A tryptophan on a helix of the target, a flowering-plant glutathione S-transferase, offers its broad ring to a binder, with both greasy and charged side chains nearby. The binder is a 63-residue minibinder with two helices.

Target sequence: MDEVKLFGFWPSPFTRRVIWALKLKGVDFDYVEEDLPHKSDLLLKYNPVHKMTPVLVHGGKPIAESLVILEYIDVVWPHDPLLPDDAYERSVARFWAKFIEERTRLMWEFFQKFGEEQQKAIENNMEILRTIEEHGLGDKKFFGETK

Starting binder: MPYRKLILLFVLAFLLFVKMLKLIIEFNESGGKEDWDELYEKFDESFDEVEEALIEELKKEDK

Predicted starting complex, target first:
């Protein structure tokens, strides 16, 4: 039986969809939690183009992108299908899945970037103040500590 | 009802994502904590119950 591993970030909706799909299919899998601030070397190996989760590894072969993974799962384990047989109904489901995925991805990227920029702005302001104080001609006792 | 299973996976995952963002905002408003363990624990507590109920409901969508 081929191995099934899922590399993911537990609170991520992209990962959640895949976890739920595998559970609905009754597929046993090994879940590997990835710390997104400290991306692992293993994750880079399996998804060299995208450094974001989820990545499904089936029989040692990596599949990336949550919608791609869900369609792969539906092909490999065809019982209890996620997508219907009717062509029109299938196109409607794919349209809405893609729409929600894009909205989720944009919100996630904005939320991460906004938070990181706030912290960096705080640190930059403190460094500017230190630089100004050091060049304040002999006033060195207030910032005598190391960085 | 065409494709409720796939669409429900995406909608429900999105709703849980919104819940996670609201929890992060609440922690920021309460004092600006960067303690991911506290956020993770709160999310995990409410999430497990919702996930189990969700999976059971999605299994009922079979014909």
């Amino acid at each position: 039986m081929d191995e099934v591993k899922l590399f993911g970030f537990w609170p991520s909706p992209f990962t959640r969809r895949v976890i739920w799909a595998l559970k609905l299919k009754g597929v046993d899998f090994d879940y590997v939690e990835e710390d997104l601030p400290h991306k692992s070397d293993l994750l880079l190996k399996y998804n060299p183009v995208h450094k974001m989760t989820p990545v499904l590894v089936h029989g040692g072969k990596p599949i990336a992108e949550s919608l791609v993974i869900l369609e792969y799962i539906d092909v490999v384990w065809p019982h209890d299908p996620l997508l219907p047989d009717d062509a029109y109904e299938r196109s409607v489901a794919r349209f809405w899945a893609k729409f929600i995925e894009e909205r989720t991805r944009l919100m996630w990227e904005f939320f991460q970037k906004f938070g990181e920029e706030q912290q960096k702005a705080i640190e930059n302001n403190m460094e500017i103040l230190r630089t100004i104080e050091e060049h304040g001609l002999g006033d060195k006792k207030f910032f005598g500590e190391t960085k | 009802m065409p494709y409720r299973k796939l669409i429900l996976l995406f909608v429900l995952a999105f709703l849980l994502f919104v819940k996670m963002l609201k929890l992060i905002i609440e922690f920021n408003e309460s004092g600006g904590k960067e303690d991911w363990d506290e956020l993770y624990e709160k999310f995990d507590e409410s999430f497990d119950e919702v996930e189990e109920a969700l999976i059971e409901e999605l299994k009922k969508e079979d014909k």

All structures and outcomes here are computed, so every statement about binding is a prediction without an experiment behind it. Each step changes the binder and compares the result with the reference, the best design so far.

Q: Binder Y3, early in the first helix, rests against target P84, E89 and A93. What does Y3M do?

A: The change is predicted to be harmless, and the reference stays. Methionine keeps those neighbors and adds target V92, suggesting that a flexible hydrophobic chain serves here as well as a ring.

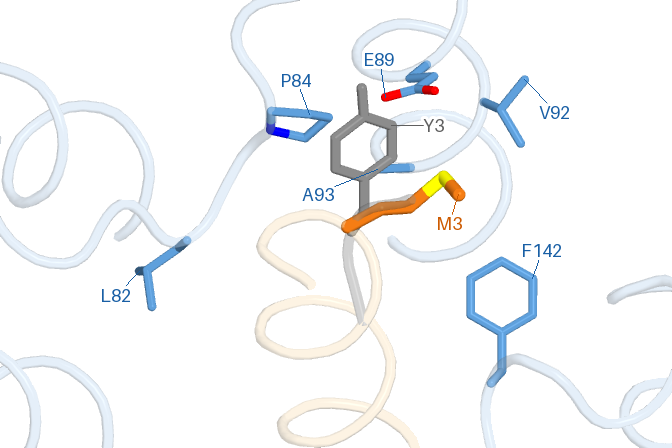
Y3M near target P84, E89, V92 and A93, with the old side chain gray, the new one orange and target residues blue. Only one of the repeated predictions is pictured each time, with dashes for its possible hydrogen bonds; some don't hold up in repeat predictions, and the text doesn't count them.

Q: K59, late in the binder's second helix, has no lasting contact with the target. Does K59S matter?

A: The predicted effect is neutral, and the change is not kept. Serine makes no steady contact either, so the lost length and charge probably go unnoticed.

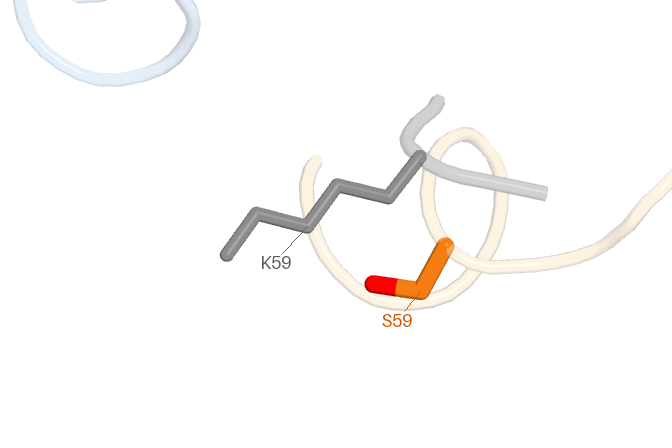
K59S, with no target residue close enough to be drawn.

Q: Binder L9, in the first helix, nestles against target W20, A21 and L82. What follows from L9A?

A: It is predicted to impair binding and is dropped. The variant cannot be placed reliably on the target, so its contacts are unknown. Leucine likely fills a hydrophobic space that alanine's methyl group cannot.

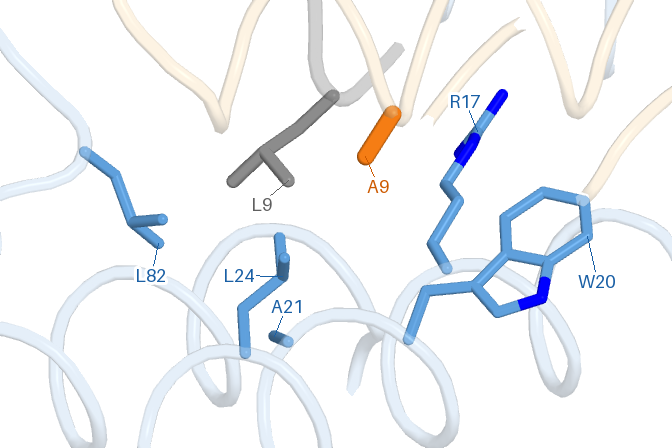
L9A beside target R17, W20, A21, L24 and L82.

Q: D48, in the binder's second helix, does not engage the target. How does D48E fare?

A: The modelled interface is about as good as before, and the reference stands. The longer acid still finds no partner, and binder Y3 slips away from target A93 at no apparent cost.

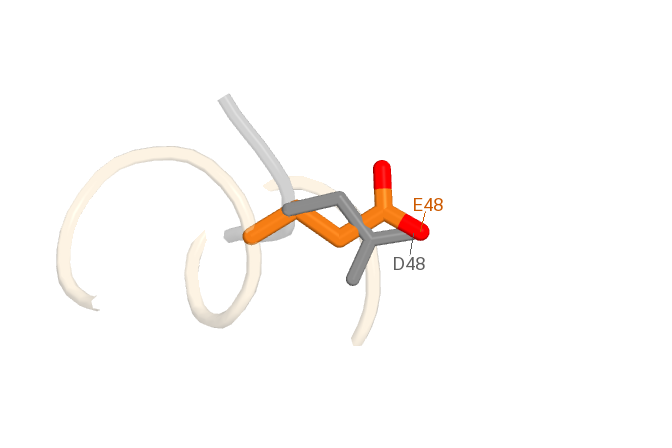
D48E, with no target residue in the vicinity.

Q: P2 begins the binder's first helix and has no regular target partner. What happens with P2A?

A: This step is predicted to be harmless but is not adopted. Alanine settles against target P84, while binder E51 loses its hydrogen bond to target W20. The two may offset each other, or both may matter little.

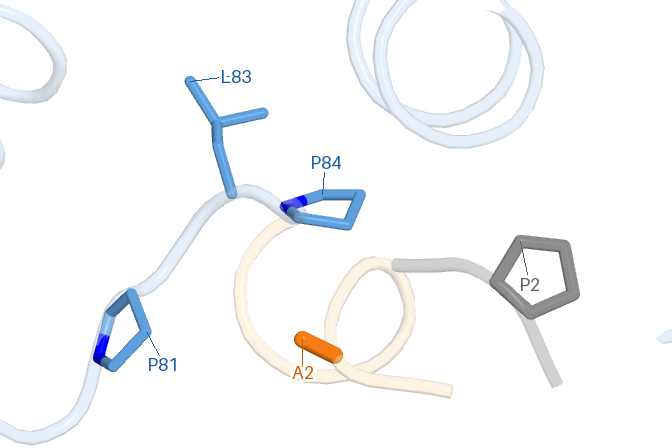
P2A near target P81, L83 and P84.

Q: What about P2H, which puts an imidazole ring in place of that same unengaged proline?

A: Predicted binding holds level, so proline remains. Histidine only grazes target L82 and P84. This position at the rim appears tolerant of quite different side chains.

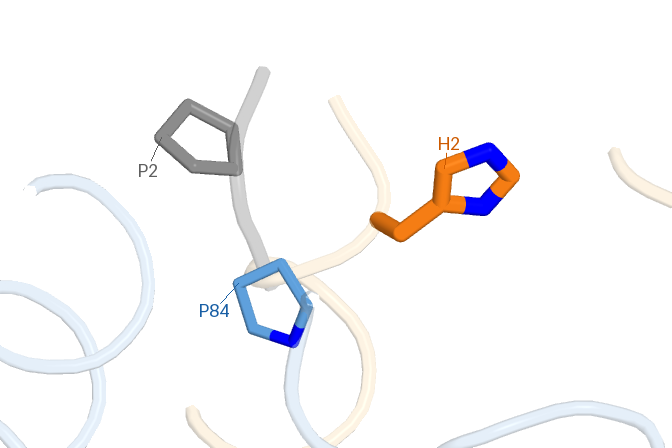
P2H next to target P84.

Q: Binder F14, midway along the first helix, lies against target I100, T104 and M107. What is the effect of F14I?

A: The predicted effect is negative, and phenylalanine stays. No dependable bound arrangement emerges for the variant. Isoleucine is hydrophobic too, but it is shorter and branches near the backbone, so it probably cannot cover the same surface as a flat ring.

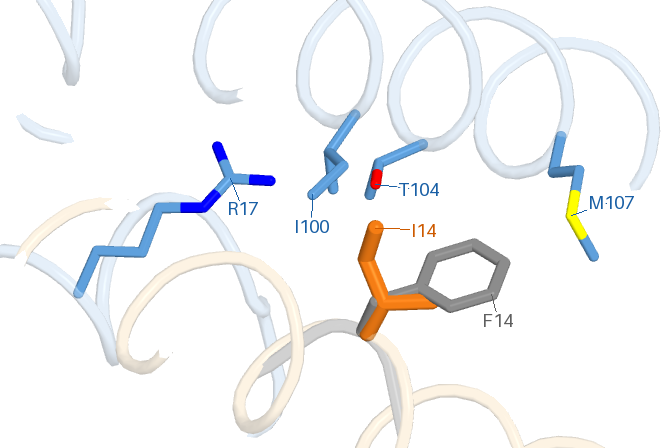
F14I laid onto the earlier design's pose, with target R17, I100, T104 and M107.

Q: S46, in the binder's second helix, makes no steady contact with the target. What does S46A bring?

A: The modelled interface improves, and this design becomes the reference. Alanine makes no steady contact itself, but binder Y40 and F43 now reach target L42. Binder L16 leaves target W20, and binder D62 no longer sits close to the similarly charged target D80. Alanine favors helices more than serine does, so the benefit may come from how the helix is held.

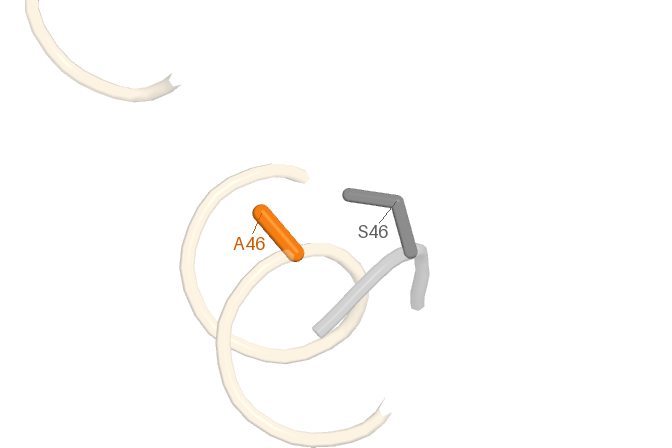
S46A, with no target residue near enough to show.

Q: Binder L16, in the first helix, just brushes target R16. Binder Y40, in the second, touches target W10, K39 and L42 and hydrogen-bonds to the K39 backbone. How do L16W and Y40F fare together?

A: The pair is predicted to be harmful and is discarded. The new tryptophan spreads over target W10, P11, R16 and W20, while the phenylalanine keeps only W10 and has no hydroxyl for the hydrogen bond. Other contacts shift, with binder F43 losing target L42 and binder F47 losing target R16. Crowding or the missing bond could be responsible, but this step cannot separate them.

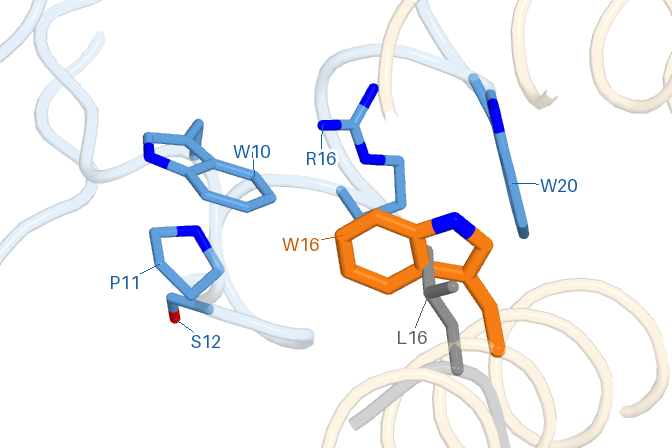
L16W among target W10, P11, S12, R16 and W20.

Q: R4, in the binder's first helix, holds no consistent contact with the target. What comes of R4Y?

A: The modelled interface deteriorates, so arginine is retained. Tyrosine finds no steady partner either. Binder L6 loses target A93, while binder D44 and F47 gain target W10 and P11, respectively. These shifts do not clearly explain the result.

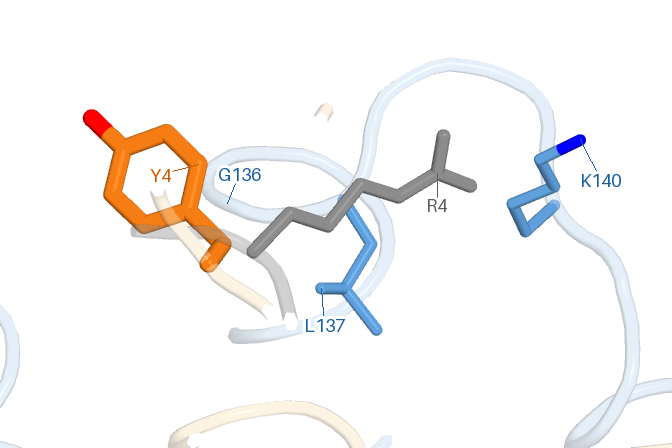
R4Y near target G136, L137 and K140.

Q: Binder D37, in the second helix, forms a salt bridge with target K39. What does D37E do?

A: It is predicted to be harmless, and the reference is unchanged. Glutamate only skims K39, and binder L16 returns to target W20. The salt bridge may be worth little, as is common for charge pairs exposed to water.

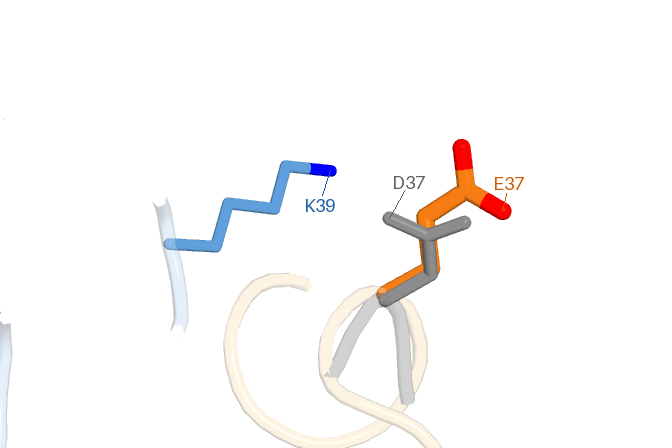
D37E beside target K39.

Q: M1, at the binder's loose end, has no stable hold on the target. Does M1F make a difference?

A: The predicted effect is negligible, and methionine stays. The ring finds nothing to rest on, which probably explains the result, although binder V18 and L21 pick up target L129 and I122, respectively.

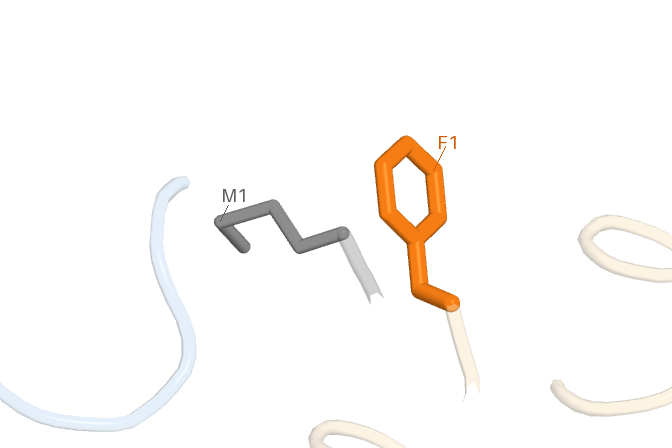
M1F, with no target residue within drawing range.

Q: Binder R4 lacks a steady partner, while binder L9 sits against target W20, A21 and L82. What happens when R4L and L9M are combined?

A: The pair is predicted to impair binding severely and is rejected. The new leucine reaches target L137, and methionine keeps the old neighbors while adding target R17. Among other shifts, binder K5, L6 and F43 lose target L82, L70 and L42, respectively. Neither change can be blamed alone, but both positions also fared worse when altered singly, suggesting that the original residues suit them.

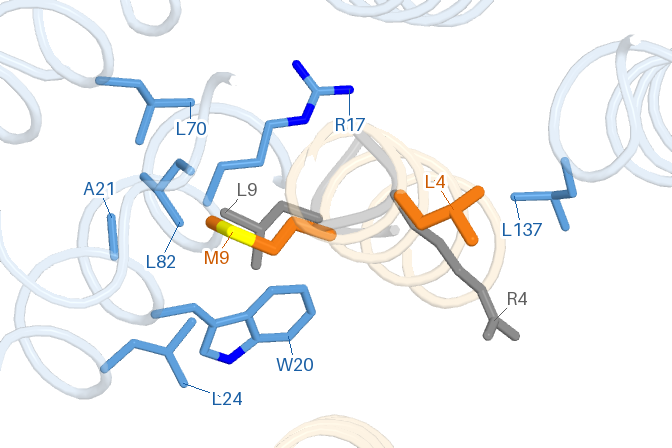
R4L and L9M with target R17, W20, A21, L24, L70, L82 and L137.

Q: I55, in the binder's second helix, makes no lasting contact with the target. How does I55F turn out?

A: It is predicted to improve binding and gives a new reference. Phenylalanine lies against target W20, K23 and L24. Elsewhere, binder L16 and I25 gain target W20 and Q118, respectively, while binder L6 loses target L70. The longer ring likely reaches a surface that isoleucine could not, including the greasy stem of the lysine.

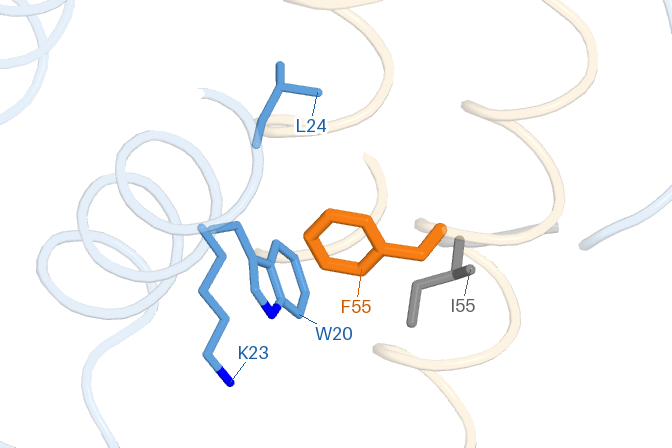
I55F alongside target W20, K23 and L24.

Q: Binder F27, late in the first helix, leans on target L43. What is the result of F27L?

A: The change is predicted to be harmful and is set aside. Leucine makes no steady contact with the target, probably because it lacks the ring's reach.

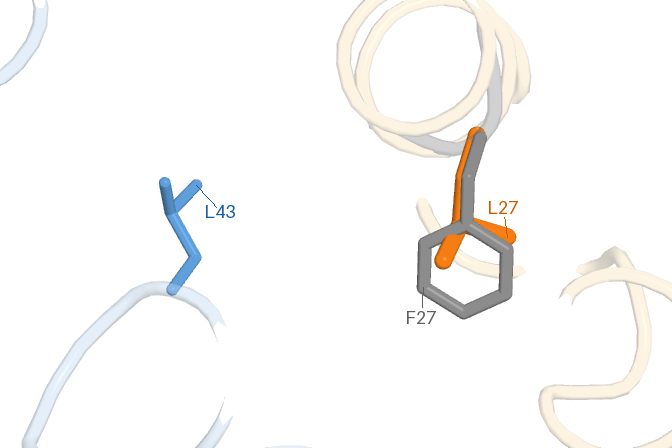
F27L near target L43.

Q: Binder V11, in the first helix, touches target F143. What does V11A do?

A: The predicted effect is positive, and the variant takes over as the reference. Alanine still touches F143. Binder I25 gains target I122, while binder P2 and F14 lose target E89 and M107, respectively. A smaller side chain with a stronger preference for helices may let this segment settle better, though the contacts give no clear cause.

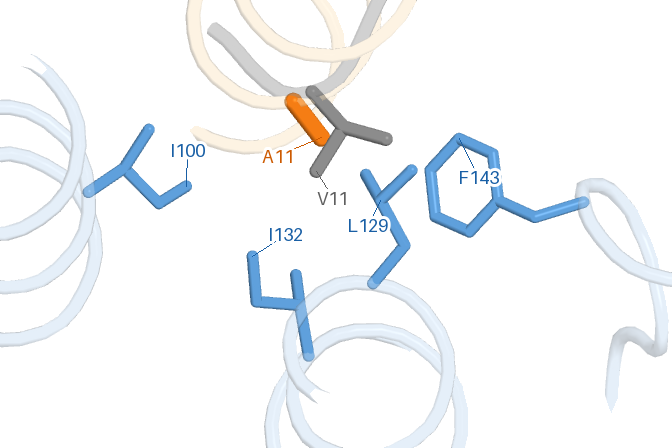
V11A among target I100, L129, I132 and F143.

Q: In the binder's first helix, F10 contacts target R17, L67, L70, A97 and I100, and L12 contacts target W20 and F142. What follows from F10V together with L12A?

A: The pair is predicted to be helpful, and both changes enter the reference. Valine keeps target R17, A97 and I100, and alanine keeps W20. Nearby, binder A13 gains target R16, R17 and W20. Less bulk may allow the helix to sit closer, but neither change was tested alone, so the credit belongs to the pair.

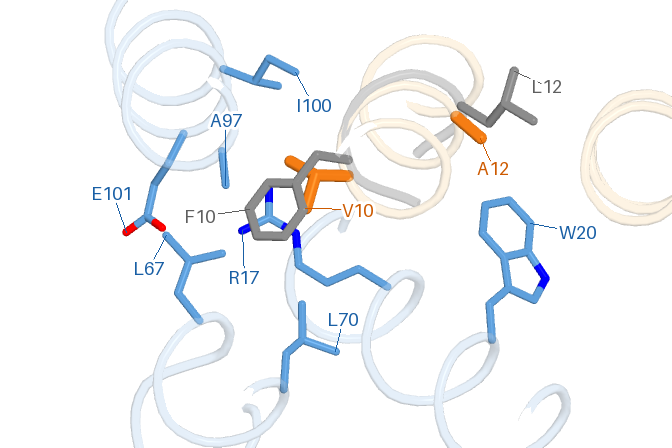
F10V and L12A with target R17, W20, L67, L70, A97, I100 and E101.

The best design overall carries S46A, I55F, V11A, F10V and L12A. It is predicted to bind far better than the starting binder, and its interface is modelled with confidence.

Final binder: MPYRKLILLVAAAFLLFVKMLKLIIEFNESGGKEDWDELYEKFDEAFDEVEEALFEELKKEDK

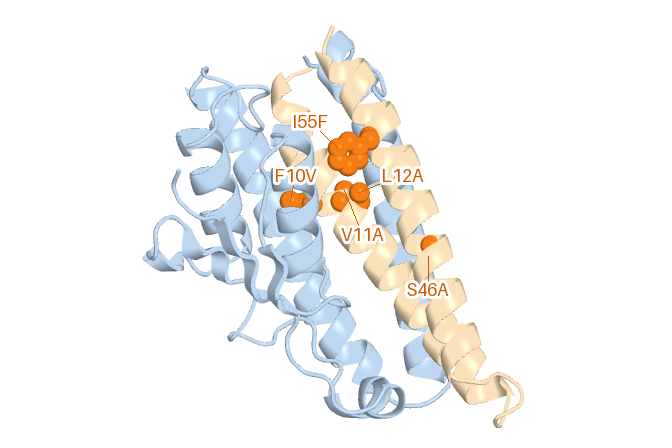
The final complex, with the target pale blue, the binder pale orange and side chains that differ from the start as orange spheres.

The predictions favor a largely hydrophobic interface with bulk in particular places. Around target W20, they favor leucine at binder position 9 and phenylalanine at 55, which also covers target L24. Binder position 14 does better with phenylalanine than isoleucine against target I100, T104 and M107, and position 27 with phenylalanine than leucine. Between 9 and 14, small residues are preferred: alanine at 11, and valine at 10 combined with alanine at 12. Alanine at 46 appears to help indirectly.

Binder L6, F17, V18 and L21 also make broad contacts in the final model, and binder E51 bonds with target W20 and K23, though none of these was varied. Binder positions 1, 2, 3, 37, 48 and 59 tolerate the changes tried without a predicted gain. The predictions argue against shrinking L9, F14 or F27, replacing R4 with tyrosine, or combining L16W with Y40F or R4L with L9M. Extra contacts alone are a poor guide here, and the models seem to reward matching each side chain to the room the target leaves for it.